Shaping a nanobody against a histone acetyltransferase

Consider a glycine that sits just past three consecutive arginines at the end of a helix. With no side chain, it lets a partner come right up to its backbone. It belongs to our target, a histone acetyltransferase from Pseudomonadota.

The target sequence: MSFDIRQDDLSSGQTRALLALHLDGMHANSPPGHVSALDLSGLQTPDVTVWSAWHDTRIAAIGALKMLPDGTAEIKSMRTHPLFLRQGASAAILERIIAEARRRGMQRLSLETGSGPAFEPALALYRRYGFTSGSAFSGYEKSEFNQFLHRDLTAPQASGSV

The starting binder, a nanobody: QVQLQESGGGLVQAGGSLRLSCAASRSISSIARMNWYRQPPGMQRELVATIFQDGLLMYADSVKGRFTISRDRARNTVYLQMNSLKPEDTGVYYCNAVVLDEETGYNVQYWGQGTQVTVSS

A model of the two together, with the target as the first chain:
Amino acid sequence: MSFDIRQDDLSSGQTRALLALHLDGMHANSPPGHVSALDLSGLQTPDVTVWSAWHDTRIAAIGALKMLPDGTAEIKSMRTHPLFLRQGASAAILERIIAEARRRGMQRLSLETGSGPAFEPALALYRRYGFTSGSAFSGYEKSEFNQFLHRDLTAPQASGSV
Amino acid sequence: QVQLQESGGGLVQAGGSLRLSCAASRSISSIARMNWYRQPPGMQRELVATIFQDGLLMYADSVKGRFTISRDRARNTVYLQMNSLKPEDTGVYYCNAVVLDEETGYNVQYWGQGTQVTVSS
Repeated sequence: MSFDIRQDDLSSGQTRALLALHLDGMHANSPPGHVSALDLSGLQTPDVTVWSAWHDTRIAAIGALKMLPDGTAEIKSMRTHPLFLRQGASAAILERIIAEARRRGMQRLSLETGSGPAFEPALALYRRYGFTSGSAFSGYEKSEFNQFLHRDLTAPQASGSV
Repeated sequence: QVQLQESGGGLVQAGGSLRLSCAASRSISSIARMNWYRQPPGMQRELVATIFQDGLLMYADSVKGRFTISRDRARNTVYLQMNSLKPEDTGVYYCNAVVLDEETGYNVQYWGQGTQVTVSS
């Protein structure tokens, strides 16, 4: 199945409904106080770019890139619509996010996610795209619940790695 | 390859202002982003401000509202206007350019030699 990947301004009812589903899922599968997902207003800032994947007129997935003040970036708000699970929609969004982070000259792409069965499909996706476990970033504190994954976007031998 | 040359550093009293310049050896329109870093005495280099190819700006929290990054594409020059300077802004300021290597897909960084900024109390 092919998807039309669009930069999304969050004005569509379908995009907003999928964001609400994402927030509900994070709260349902995370201990109290362990949800760091962005709400609508948090996604509507200049440092955040949102994409949506569409099959015909139906939204299939969302995902976001948040630029950080240290020259790195964070993946946020990755969610696949239940009717489009396992059809490549989130992979297509992730590929677009990685390409854009590289185009923008970001040094690293990072994410914070949870533990447990609800998070395993996303972890498998990230690992397939070269993300590996690492330290906390961007003021996150390591807990028994959360995990941090990273992908370097600079060459291992780049002169600017200091 | 990109060569970068900083200028405009110096000694200034707290509360004063300086404007740094960074001249690039090639068109800054083709550079993914241009940055100012600083290295305070005895500390590691830290990112201060960024201007992206599309004109989006980002700043470290410690300088927001005081510093402004800008560019002049005709002169291939990036500027850092530093207002309301504090002694903790003292350090060597480096210009940095990040270029996407299309053949490898990796970002490559280029650095200037740095310019000293000293803010006296």

Every structure and change in binding here comes from computation, with nothing measured at the bench. Numbering runs sequentially along each chain rather than by an antibody scheme, and our glycine is the target's G105. Each step makes one mutation in the baseline, the best design so far.

How would binding shift if the binder took on V to K at position 98? This CDR3 valine rests against the target's G105. Binding would likely weaken sharply, so valine stays. No reliable complex emerges, perhaps because a long, charged side chain cannot fit so near the target's backbone.

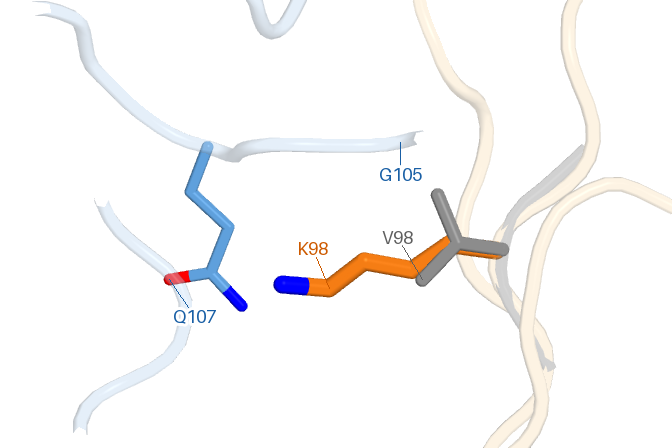
V to K at position 98, overlaid on the earlier pose, with the old side chain gray, the new one orange and target G105 and Q107 blue. Only one of the repeated predictions is pictured each time, with dashes for its possible hydrogen bonds; the text counts only contacts that most of the models share.

Does N to V at position 107 make the binder grip more or less avidly? This CDR3 asparagine hydrogen-bonds to the backbone of target R102 and M106, touches G105 and pairs backbones with L153. More avidly, by prediction, and the mutation enters the baseline. Valine keeps the backbone pairing and lies against target G105, M106 and L153. Nonpolar packing seems to outweigh the lost hydrogen bonds, which include one from binder Y37 to target Q107.

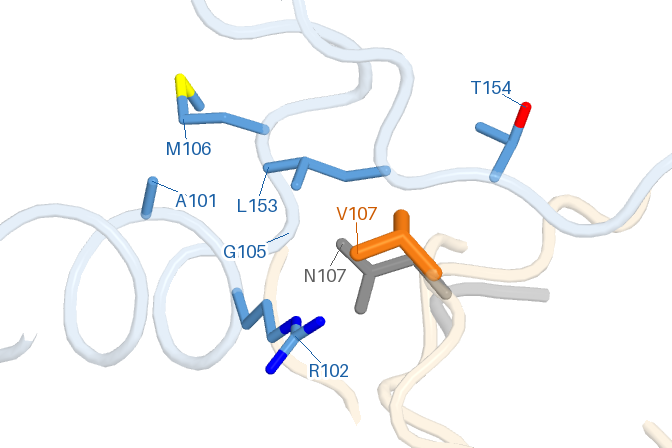
N to V at position 107, among target R102, G105, M106 and L153.

Is it true that R to Y at position 33 would leave binding unaffected? This CDR1 arginine hydrogen-bonds to target Q107 and the backbone of G71 and G105, and touches G105 and M106. No, predicted binding drops steeply, and arginine stays. The variant finds no dependable pose. A rigid ring probably cannot reproduce arginine's reach and its several hydrogen bonds.

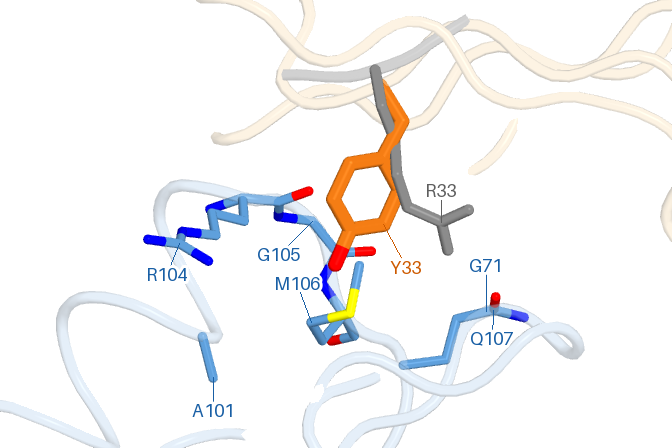
R to Y at position 33, overlaid on the earlier pose near target G71, G105, M106 and Q107.

If we swap V to T at position 107, where valine meets target G105, M106 and L153, does the binder hold on any differently? Yes, it is predicted to lose much of its hold, and we keep valine. No convincing complex forms. Threonine has nearly the same shape, so the likely cost is a hydroxyl where a methyl group lay against the target.

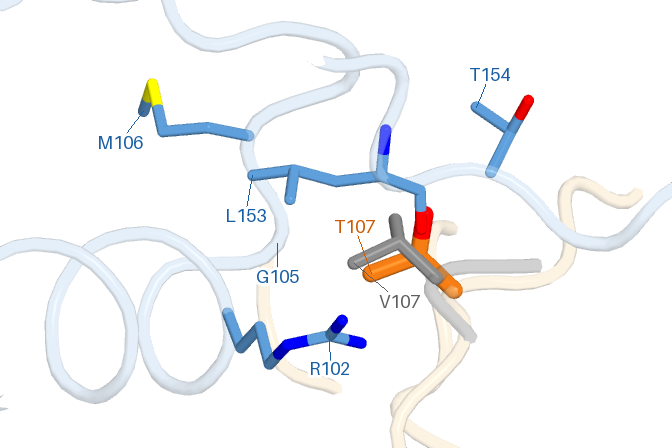
V to T at position 107, beside target G105, M106 and L153.

What would happen to binding with V to S at position 98, shrinking the side chain that faces target G105? It would probably strengthen, and serine joins the baseline. Serine still touches that glycine. Binder M58 gains target L68 and P69, and binder V107 gains R102, while binder R33 and F52 lose G71 and R104 respectively. A smaller residue may let the whole interface settle differently.

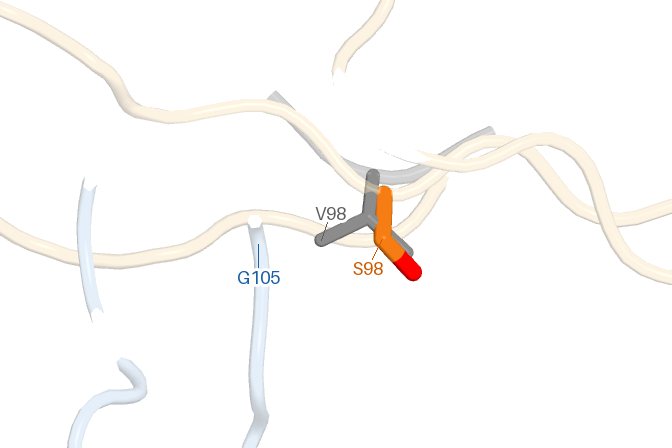
V to S at position 98, facing target G105.

Can you tell whether Q to N at position 109 binds less or more avidly than the baseline? This CDR3 glutamine both touches and hydrogen-bonds to target Q107. More avidly, the calculation says, so we carry it forward. Asparagine keeps the hydrogen bond, and binder S98 adds another to Q107, while binder V107 trades target M106 for T154. The shorter amide may leave Q107 better placed for two partners.

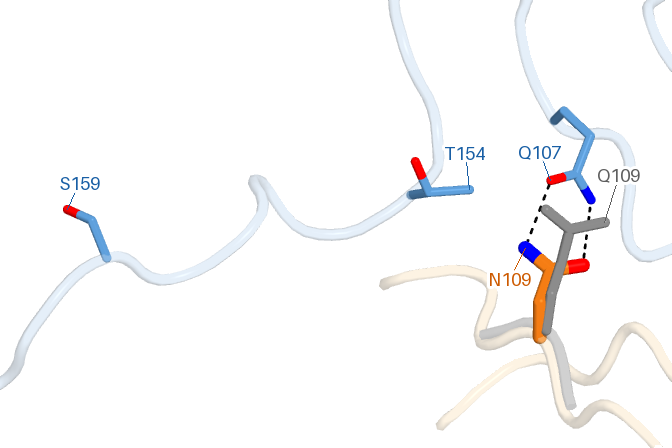
Q to N at position 109, with target Q107, T154 and S159.

Would G to A at position 105 of the binder leave binding untouched? This is the nanobody's own glycine, in CDR3, and its backbone hydrogen-bonds to target R102. No, computed binding falls a long way, and glycine remains. There is no trustworthy pose to inspect, but the loop may need a bend, or a close approach, that even a methyl group obstructs.

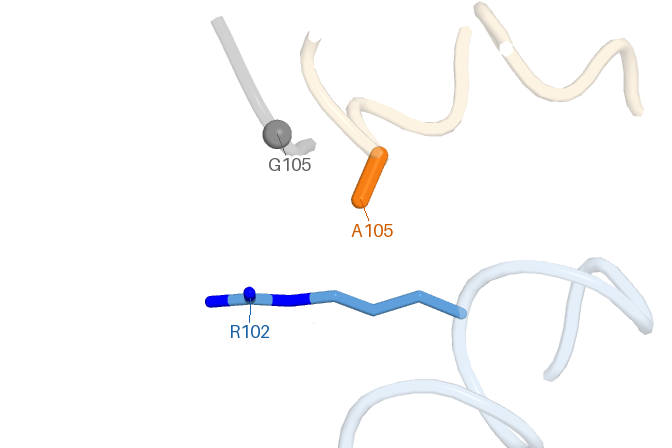
G to A at binder position 105, overlaid on the earlier pose beside target R102.

With F to V at position 52, does the binder hold on differently? This CDR2 ring lies against target M67 and M106. Yes, its predicted hold loosens, so phenylalanine stays. Valine touches target M67 and R104 but loses M106, and binder V107 slips from R102. Although binder R33 and L56 pick up methionine contacts, one broad ring spanning both methionines seems to serve better.

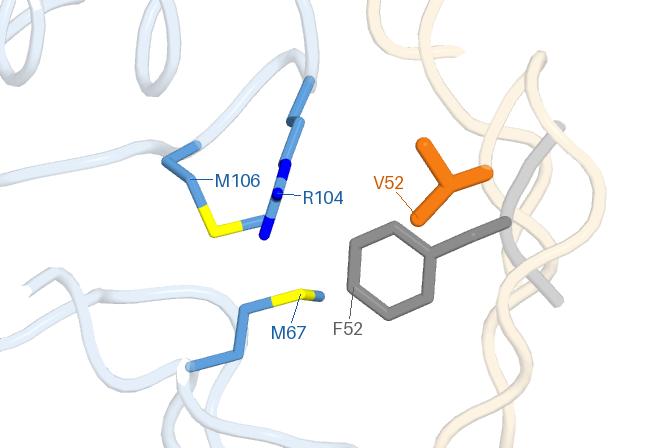
F to V at position 52, near target M67, R104 and M106.

How would binding respond to L to K at position 56, where a CDR2 leucine touches target P46? It would probably not shift, and the baseline keeps leucine. Lysine hydrogen-bonds to the backbone of P46 and leans on target M67, while binder L100 loses target R103. The gains and losses may simply cancel.

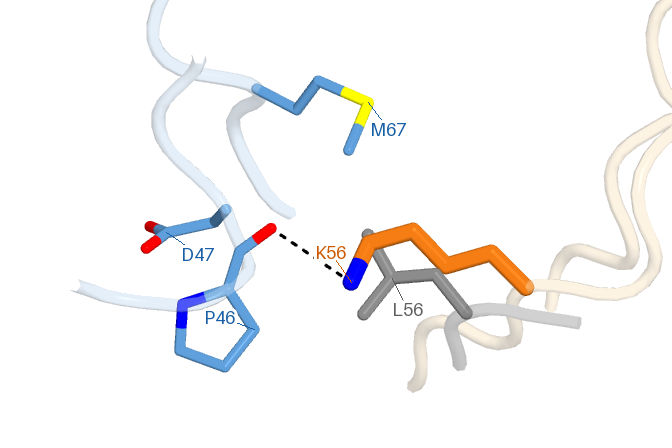
L to K at position 56, with target P46, D47 and M67.

Would you expect more or less avid binding from M to F at position 58? This CDR2 methionine lies along target M67, L68 and P69. Less avid is the prediction, and methionine stays. Phenylalanine keeps all three contacts and adds target D47, so the contacts alone do not explain the loss. A flexible chain may follow this surface more comfortably than a ring.

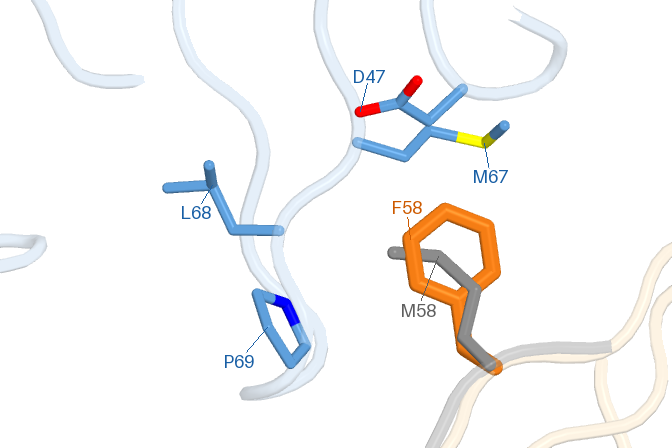
M to F at position 58, against target D47, M67, L68 and P69.

Is R to Y at position 33 a neutral mutation on the present baseline? Arginine now touches target R104 and G105 and hydrogen-bonds to that glycine's backbone. No, modelled binding again drops heavily, and arginine is retained. Tyrosine once more yields no credible complex, which suggests that arginine's backbone contact matters even after its surroundings change.

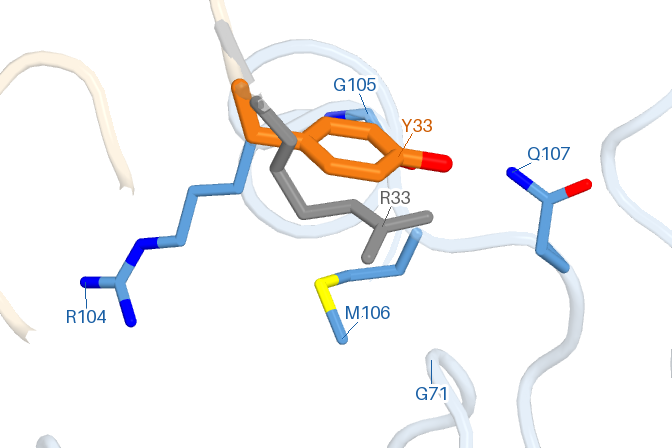
R to Y at position 33, overlaid on the earlier pose near target R104, G105 and Q107.

If we bring in L to Q at position 100, does the grip change? This CDR3 leucine rests on target R102 and R103. Not really: predicted binding is about the same, and leucine stays. Glutamine touches the same two arginines, so a neutral side chain of similar size appears to suffice, polar or not.

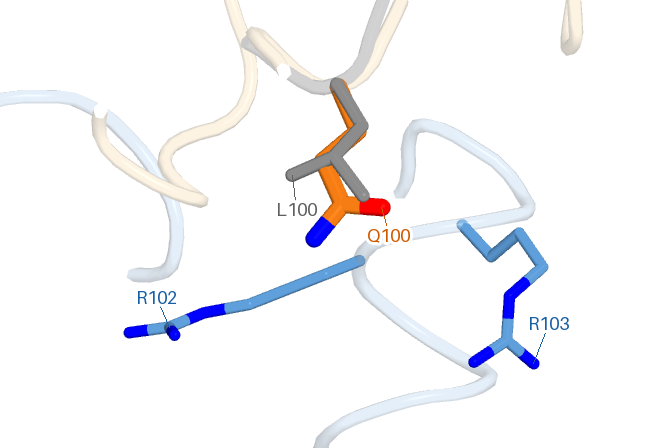
L to Q at position 100, beside target R102 and R103.

Which way would binding move with N to W at position 109, where asparagine hydrogen-bonds to target Q107? It would likely weaken greatly, so asparagine remains. Tryptophan touches Q107, but neither it nor binder S98 hydrogen-bonds there, and contacts shift elsewhere too. The bulky ring probably disrupts the compact polar arrangement around that glutamine.

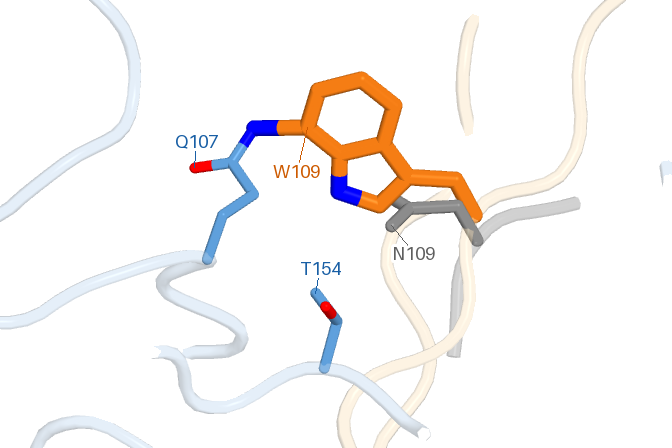
N to W at position 109, with target Q107 and T154.

Does S to D at position 29, a CDR1 site with no lasting target contact, bind less or more avidly? About equally, by prediction, and the baseline is unchanged. Aspartate makes no lasting contact either, and its charge is presumably too distant to matter.

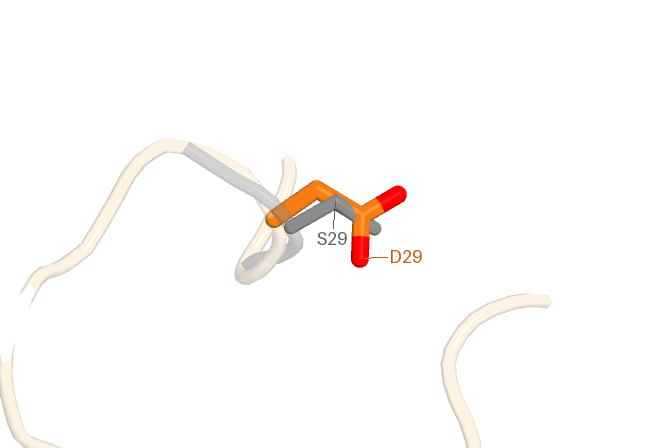
S to D at position 29, with no target residue near enough to draw.

Is it true that binding would be indifferent to S to N at position 98? Serine touches target G105 and hydrogen-bonds to Q107. No, binding is expected to drop, and we keep serine. Asparagine still touches the glycine but loses the hydrogen bond, and binder V107 loses target T154. Polarity alone seems insufficient here without small size.

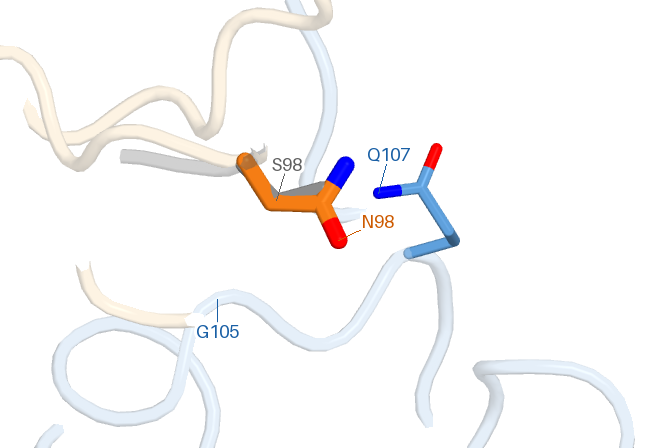
S to N at position 98, near target G105 and Q107.

If we make the mutation V to N at position 107, restoring the starting residue, does the hold change? Valine now touches target R102, G105, L153 and T154 and pairs backbones with L153. Yes, the computed hold is far weaker, and valine stays. No reliable pose appears, although asparagine made hydrogen bonds here at the start. The interface may by now depend more heavily on nonpolar packing at this spot.

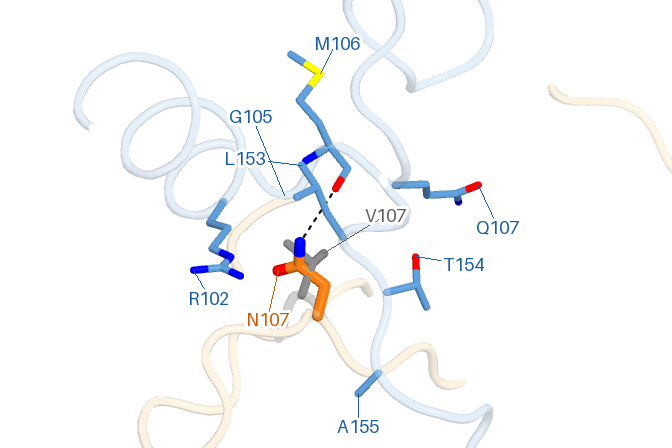
V to N at position 107, among target R102, G105, L153 and T154.

How would binding shift with L to K at position 100, where leucine lies on target R102 and R103? It would likely weaken drastically, so leucine stays. The variant has no dependable pose. Since glutamine is tolerated, the probable trouble is a positive charge placed against two arginines.

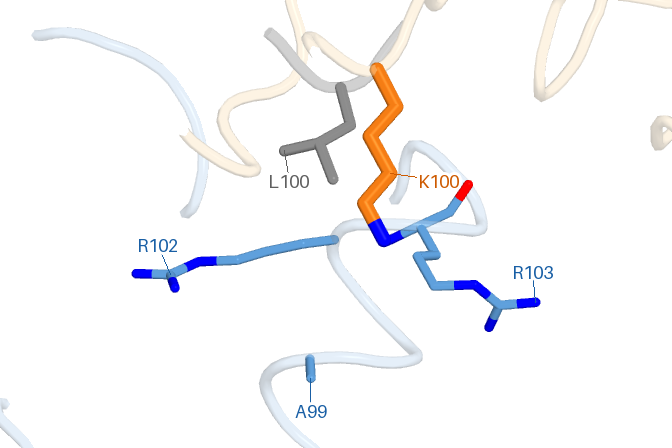
L to K at position 100, overlaid on the earlier pose near target A99, R102 and R103.

The best design carries N to V at position 107, V to S at position 98 and Q to N at position 109, all in CDR3. It is predicted to bind far better than the start, with a confidently modelled interface.

Its sequence: QVQLQESGGGLVQAGGSLRLSCAASRSISSIARMNWYRQPPGMQRELVATIFQDGLLMYADSVKGRFTISRDRARNTVYLQMNSLKPEDTGVYYCNASVLDEETGYVVNYWGQGTQVTVSS

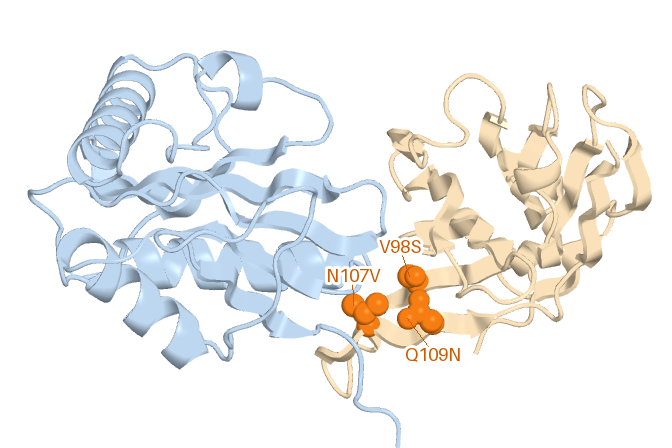
The whole final complex, with the target pale blue, the binder pale orange and the side chains that differ from the start as orange spheres.

So what does this target want from a binder? The predictions favor a close fit around its G105. On the binder, that means nonpolar valine at 107, whose backbone pairs with target L153, and arginine at 33, reaching the glycine's backbone. It also means a small serine at 98 and a short amide at 109, both hydrogen-bonding to target Q107. The binder's own position 105 is best left as glycine. In CDR2, the predictions prefer an aromatic ring at 52 across target M67 and M106, and a flexible methionine at 58 along M67 to P69.

There is some freedom: lysine at binder position 56, glutamine at 100 and aspartate at 29 each change predicted binding little. What the predictions disfavor is bulk at 98 or 109, a polar side chain at 107, tyrosine at 33, and positive charge at 100, where the binder faces the target's arginines.